The target was the ribosomal processing cysteine protease Prp from Clostridia, possibly a single domain of it.

Target sequence: MVRVEIFEDDAGRIAAFQVEGHAGFGESGEDLVCAAVSVLTQTAVLGLEHHLDASPEVEVDKGRLRCTLPVLTVKNAERAEVILRTMYLGLMAIAENYDQYIQVKMRRWTGC

Starting nanobody binder, numbered sequentially: EVQLVESGGGLVQAGGSLRLSCVASGIGAIIIKMAWYRQPPGNERDWVATILLKYTNYADSVKGRFTVSRDNAKNTLYLQMNSLEPEDTATYYCWDDLRQIWGQGTLVTVSS

The two are predicted to dock like this:
């Protein structure tokens, strides 16, 4: 099962996300979900690196990705929200039909 | 379709060095999150290193000796292996996390 945690700050903006629990040798439906999640989350990181003046904090591990936004200007915070909210919408669309393979949870961001 | 082809494996004496390459070919062969794994003879496939854009991480057993890098112009992932030991003998595999595909592997043999 792929587990996605999305962390929102007090303004309701996404401040961080974490993905874990990849199934490296799964069959049909599980492989499809893993590929879709990988595309959405990795494209989001690519977008943040490309469009922001400050790099996100990214931690990679075996089957784990964590991305945390730095302190941003107002303009860059708006860009980051668009990118990350689009990622979130895509993840939720997948989860609607594949809840046995993916779980998306919204959490309150507490600074770390 | 995207394919991964590893190369650069061979026979090397302990203390030596090798550089492995993994070429991602095909239409739209953009690499984002890539990894190296290895499978020692008669054993399971073990994680070696991960690279996501500029971010890297390594298994403890290779930290300080191995370096993962990439050349975006060539869609190529590299693994520089220094101070090789007989225990590094394995088939080395490239993993594309975005597409959930493996390469066919390249054999590295480290003799004493």
């Amino acid at each position: 099962m792929v587990r996605v945690e999305i962390f929102e700050d007090d303004a309701g903006r996404i401040a961080a996300f974490q993905v874990e629990g990849h199934a490296g040798f799964g069959e049909s439906g599980e492989d499809l979900v893993c590929a879709a999640v990988s595309v959405l989350t990795q494209t989001a990181v690519l977008g943040l690196e490309h469009h922001l003046d400050a790099s996100p904090e990214v931690e990679v591990d075996k089957g784990r990705l964590r991305c945390t936004l730095p302190v941003l200007t107002v303009k860059n915070a708006e860009r980051a929200e668009v990118i990350l909210r689009t990622m979130y919408l895509g993840l939720m669309a997948i989860a609607e039909n594949y809840d046995q393979y993916i779980q998306v949870k919204m959490r309150r961001w507490t600074g770390c | 379709e995207v394919q991964l082809v590893e190369s650069g494996g061979g026979l090397v004496q302990a203390g030596g060095s090798l550089r492995l390459s993994c070429v991602a070919s095909g239409i739209g062969a953009i690499i984002i999150k890539m990894a190296w794994y290895r499978q020692p003879p008669g054993n399971e496939r073990d994680w070696v290193a991960t690279i996501l854009l500029k971010y890297t991480n390594y298994a403890d057993s290779v930290k300080g000796r191995f370096t993962v890098s990439r050349d975006n112009a060539k869609n190529t992932l590299y693994l520089q292996m220094n101070s090789l030991e007989p225990e590094d003998t394995a088939t080395y595999y490239c993993w594309d996390d975005l597409r959930q595909i493996w390469g066919q592997g390249t054999l590295v043999t480290v003799s004493s």

All structures and binding changes here were predicted computationally, and none was observed in an experiment.

Relative to the starting sequence, the N57M mutant was predicted to bind worse. In the binder's CDR2, N57 had rested against target V60 and hydrogen-bonded to its backbone. Methionine lacks the amide for that bond, which may explain why the mutant could not be placed reliably on the target.

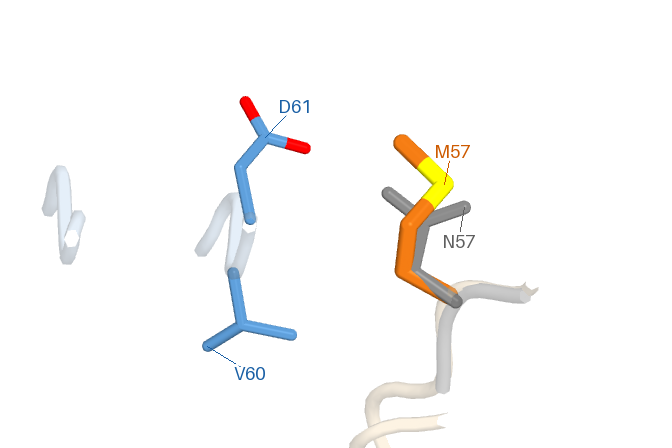
N57M beside target V60 and D61, with the old side chain in gray, the new one in orange and target residues in blue. Throughout, dashed lines are the polar contacts of just the one model drawn; the text follows the consensus of the predictions, so the two can differ.

L53Y was computed to be unfavorable for binding. The CDR2 leucine had lain against L46 and E49 on a target helix. No dependable complex emerged with tyrosine, whose long aromatic side chain was perhaps too large for the spot.

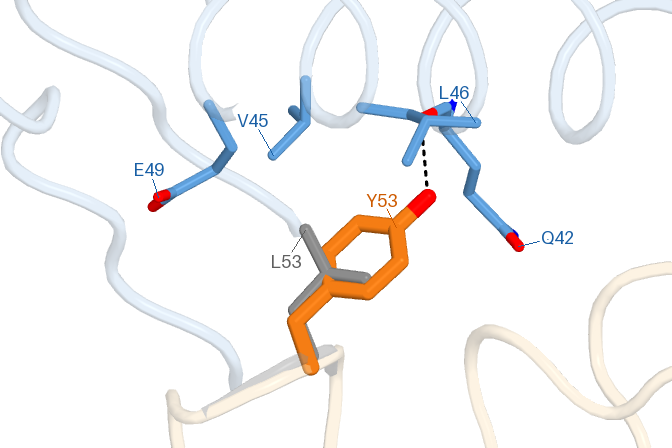
L53Y with target Q42, V45, L46 and E49.

Y55I, when placed in the parent sequence, shifted predicted binding unfavorably. Y55 in CDR2 had contacted target E49 and V58 while hydrogen-bonding to E49 and the P56 backbone. Isoleucine has neither the ring nor the hydroxyl, and the mutant's position on the target was uncertain.

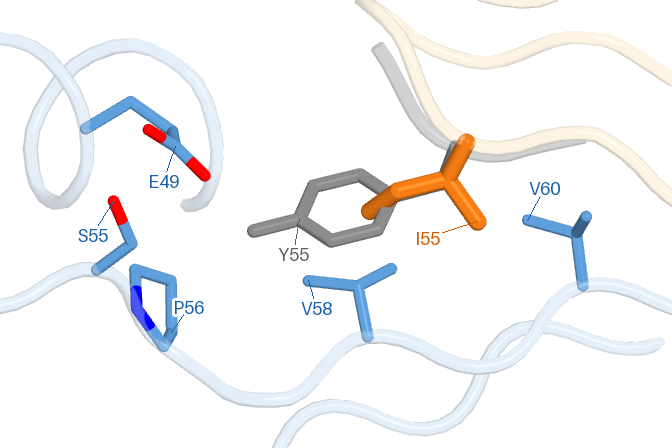
Y55I with target E49, P56 and V58.

The next mutant carried I32Y in CDR1, which appeared in the model to enhance binding. Isoleucine had touched only target Q42. Tyrosine kept that contact, reached L46 and hydrogen-bonded to T43, plausibly outweighing the contacts lost by binder K33 and L98 with Q42, and by binder L52 with target L65. This mutant became the parent sequence.

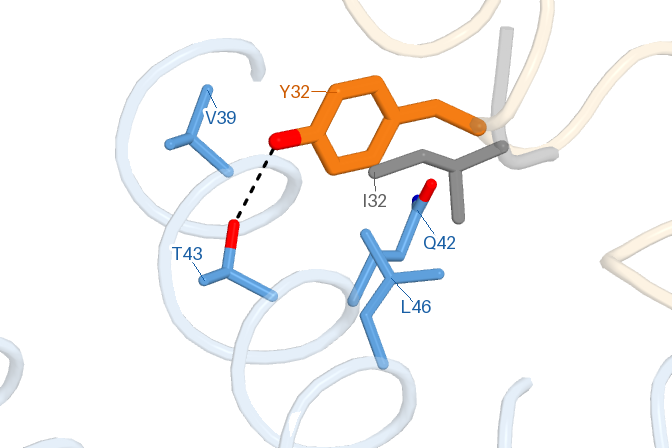
I32Y with target Q42, T43 and L46.

N57V left the binder's predicted hold on the target much looser than that of the parent sequence. N57 had been hydrogen-bonding to target D61 as well as the V60 backbone. Valine, like methionine, gave no trustworthy complex, suggesting that a nonpolar side chain could not stand in for the amide.

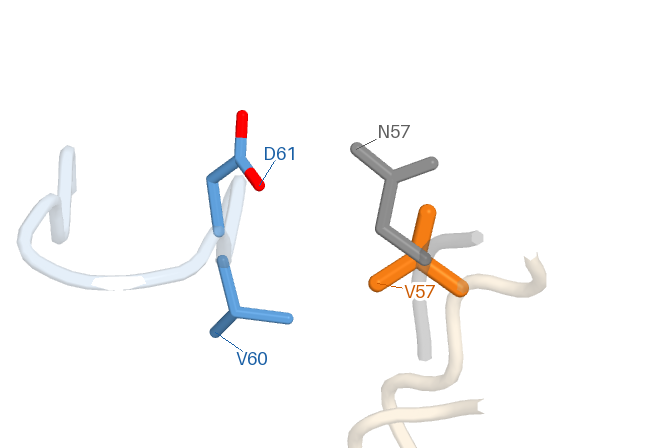
N57V with target V60 and D61.

Relative to the parent sequence, L53D was expected to bind worse. Aspartate kept leucine's contact with target L46 but put a negative charge near the negative E49. Binder Y55 stopped packing against E49, while binder K54 formed a salt bridge to it and binder L52 reached target Q42. Those gains apparently fell short in this background.

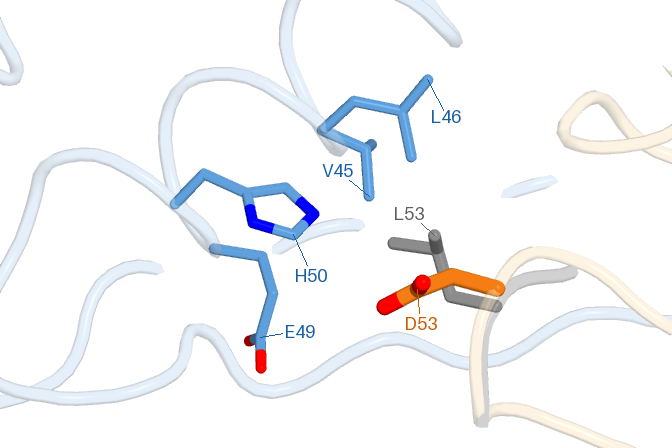
L53D with target L46 and E49.

Y55K was strongly unfavorable for predicted binding. Lysine could in principle pair with target E49, but the model found no convincing arrangement. As with isoleucine, the likely cost was tyrosine's combination of a flat surface against target V58 and hydrogen bonds to E49 and P56.

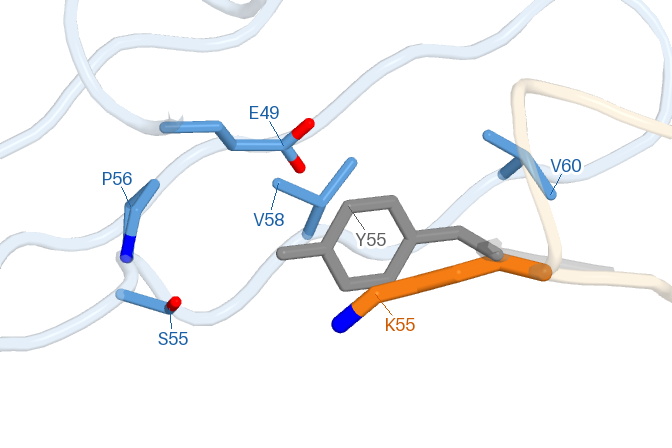
Y55K with target E49, P56 and V58.

L98V in CDR3 shifted computed binding favorably. Leucine had contacted target V39, whereas valine lay against both S38 and V39. The shorter, branched side chain may have sat more snugly on this helix. The edit joined I32Y in the parent sequence.

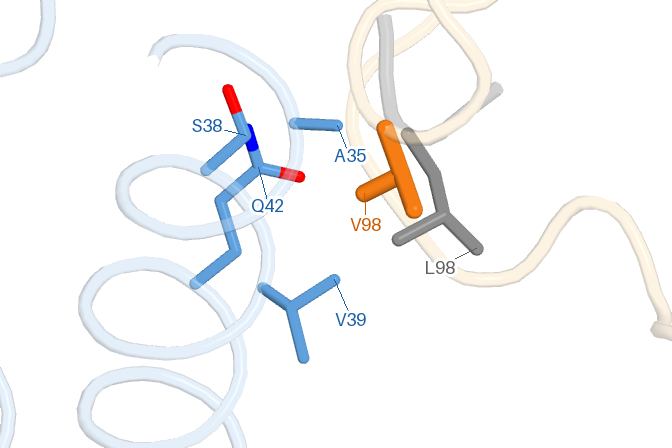
L98V with target S38 and V39.

Y32T was modeled next and appeared to leave binding about the same. Threonine only grazed target Q42, giving up tyrosine's contact with L46 and hydrogen bond to T43, and binder L53 lost contact with target E49. However, binder I31 now met target L46, and binder L52 met Q42 and L65. These neighbors may have compensated, so tyrosine did not seem indispensable, though it stayed in the parent sequence.

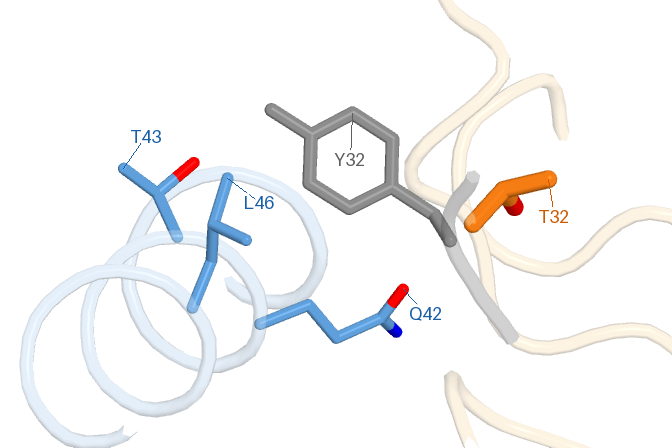
Y32T with target Q42, T43 and L46.

K33M in CDR1 left the predicted hold on the target tighter. Lysine and methionine both made a backbone hydrogen bond to target Q42 and rested against V60, so the contacts did not explain the gain. Possibly an uncharged side chain was easier to bury beside the valine. The edit was carried forward.

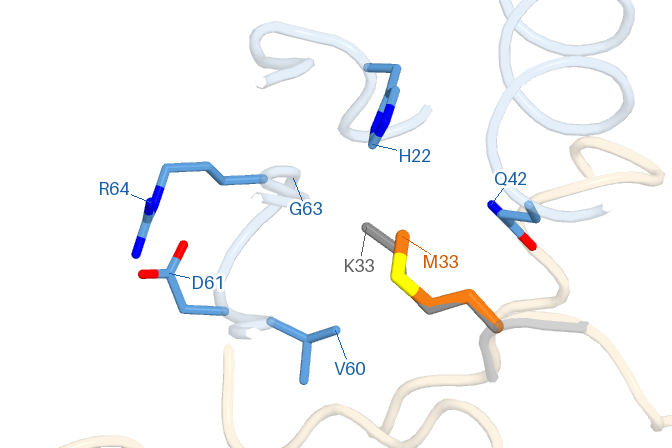
K33M with target Q42 and V60.

Relative to the new parent sequence, L53H was predicted to bind about equally well. Histidine preserved leucine's contacts with target L46 and E49, suggesting room for a ring smaller than tyrosine's. Leucine was retained.

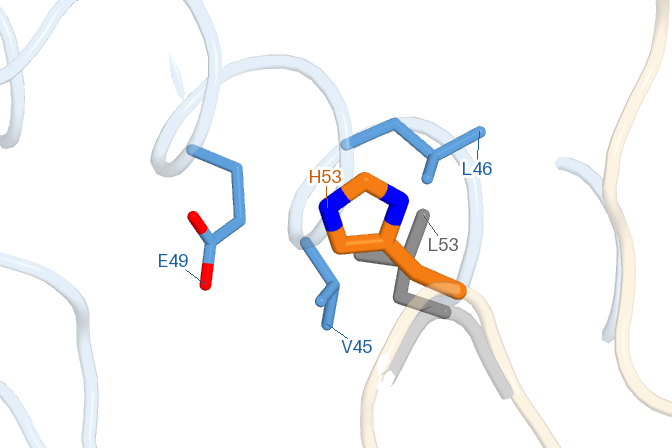
L53H with target L46 and E49.

D97P was computed to be highly unfavorable for binding. The CDR3 aspartate had hydrogen-bonded to target S38 and Q42, whereas proline made no lasting contact. Binder V98 also lost target S38, and binder Q100 lost C34 and A35. Proline probably both removed a polar anchor and distorted the loop.

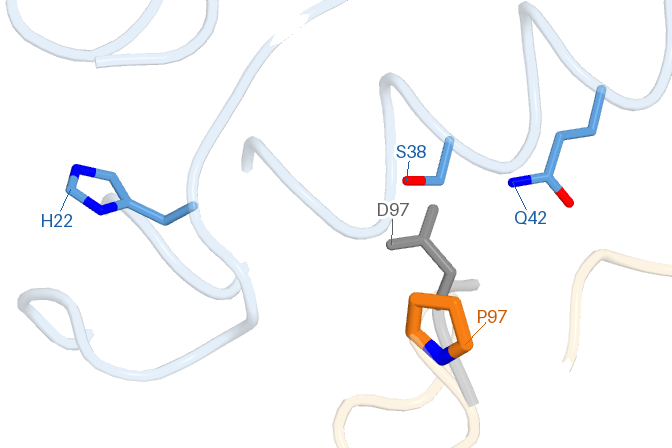
D97P with target S38 and Q42.

M33L, when placed in the parent sequence, left predicted binding roughly where it was. The backbone hydrogen bond to target Q42 survived, but the V60 contact disappeared. This fitted the idea that being uncharged mattered more here than touching V60. Methionine was kept.

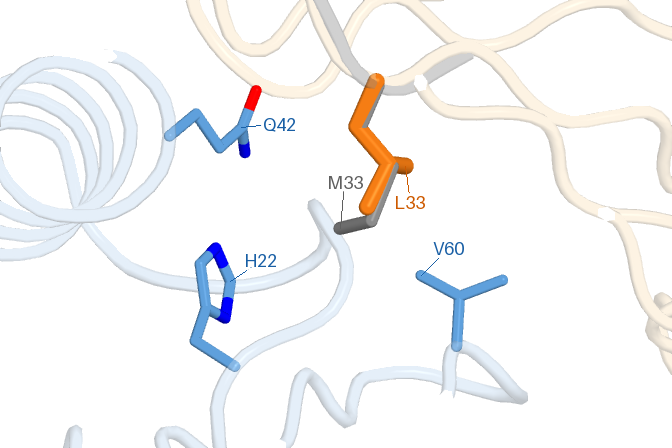
M33L with target Q42 and V60.

Another mutant carried Q100R in CDR3, which appeared to leave modeled binding essentially unaffected. Arginine maintained glutamine's contacts with target C34 and A35 and added a hydrogen bond to the H22 backbone. The cost of confining a long, charged side chain may have offset that bond, and the edit was not adopted.

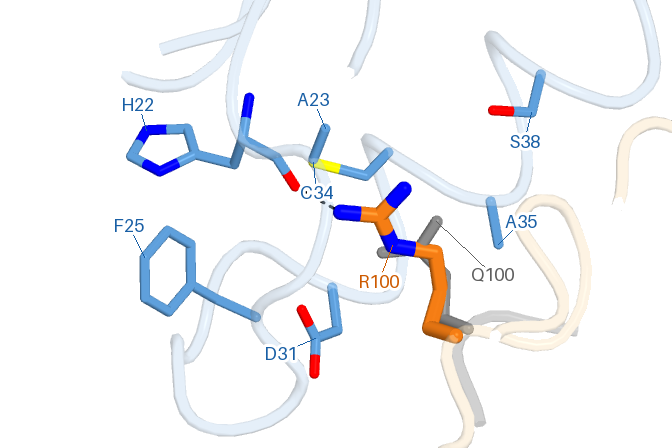
Q100R with target H22, C34 and A35.

I31F in CDR1 left the computed hold on the target much as it was. Both side chains merely brushed target L46, although binder L52 regained contact with target L65. The position seemed too peripheral for a ring to help, and isoleucine remained.

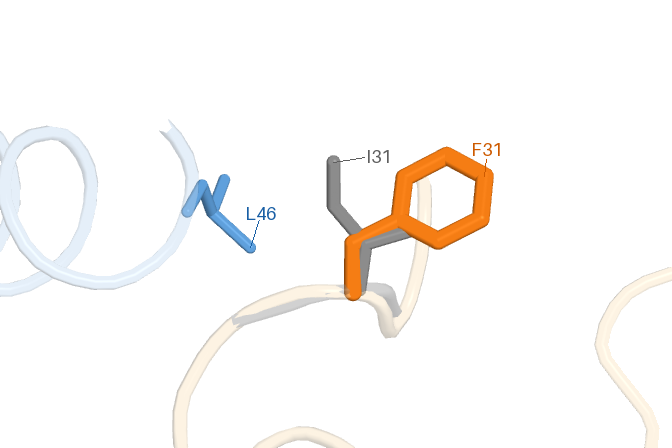
I31F with target L46.

Relative to the parent sequence, which now included L98V and K33M, L53D was predicted to bind about the same. Aspartate again touched target L46 and sat near the like charge of E49, while binder K54 formed a salt bridge to E49 and binder L52 met target Q42. Unlike in the earlier L53D mutant, binder Y55 did not lose its packing against E49, which might account for the milder result. The edit was not kept.

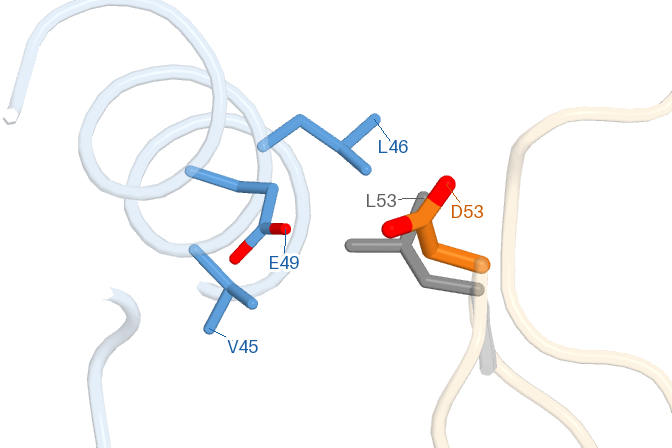
L53D in the updated parent sequence, with target L46 and E49.

The best design combined I32Y, K33M and L98V. It was predicted to bind far better than the starting sequence, with moderate confidence in the modeled interface.

Final sequence: EVQLVESGGGLVQAGGSLRLSCVASGIGAIIYMMAWYRQPPGNERDWVATILLKYTNYADSVKGRFTVSRDNAKNTLYLQMNSLEPEDTATYYCWDDVRQIWGQGTLVTVSS

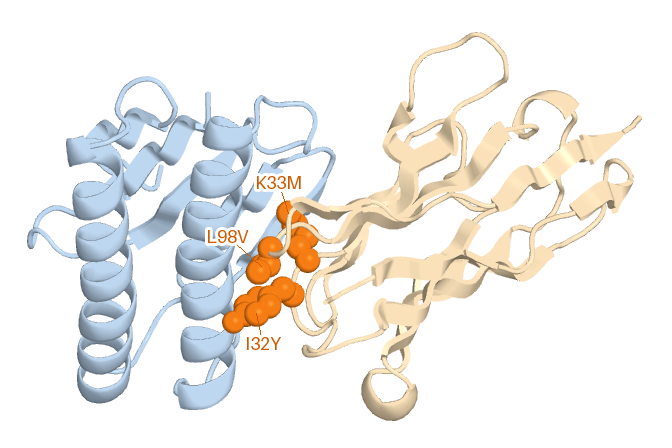
The final complex, with the target in pale blue, the binder in pale orange and side chains that differ from the start as orange spheres.

Overall, the predictions favored a binder that covered the target's helical surface from C34 to E49 and the neighboring strand around V58 and V60, with polar anchors among nonpolar contacts. The clearest preferences were for binder Y55, offering a ring and hydrogen bonds near target E49, P56 and V58; N57, offering an amide to the V60 backbone; and D97, bonding to S38 and Q42. Binder R45, W47, T50, L52, W95 and W102 also contacted the target in the final model, but were never varied.

The models also favored an uncharged methionine or leucine at binder position 33, a compact valine at 98, and tyrosine over isoleucine at 32, where threonine did about as well. Position 53 suited a medium-sized leucine or histidine against target L46 and E49, while extra bulk at 31 or charge at 100 brought no clear gain. The predictions argued against nonpolar replacements at 57, isoleucine or lysine at 55, proline at 97 and tyrosine at 53. Aspartate at 53, beside target E49, was neutral at best.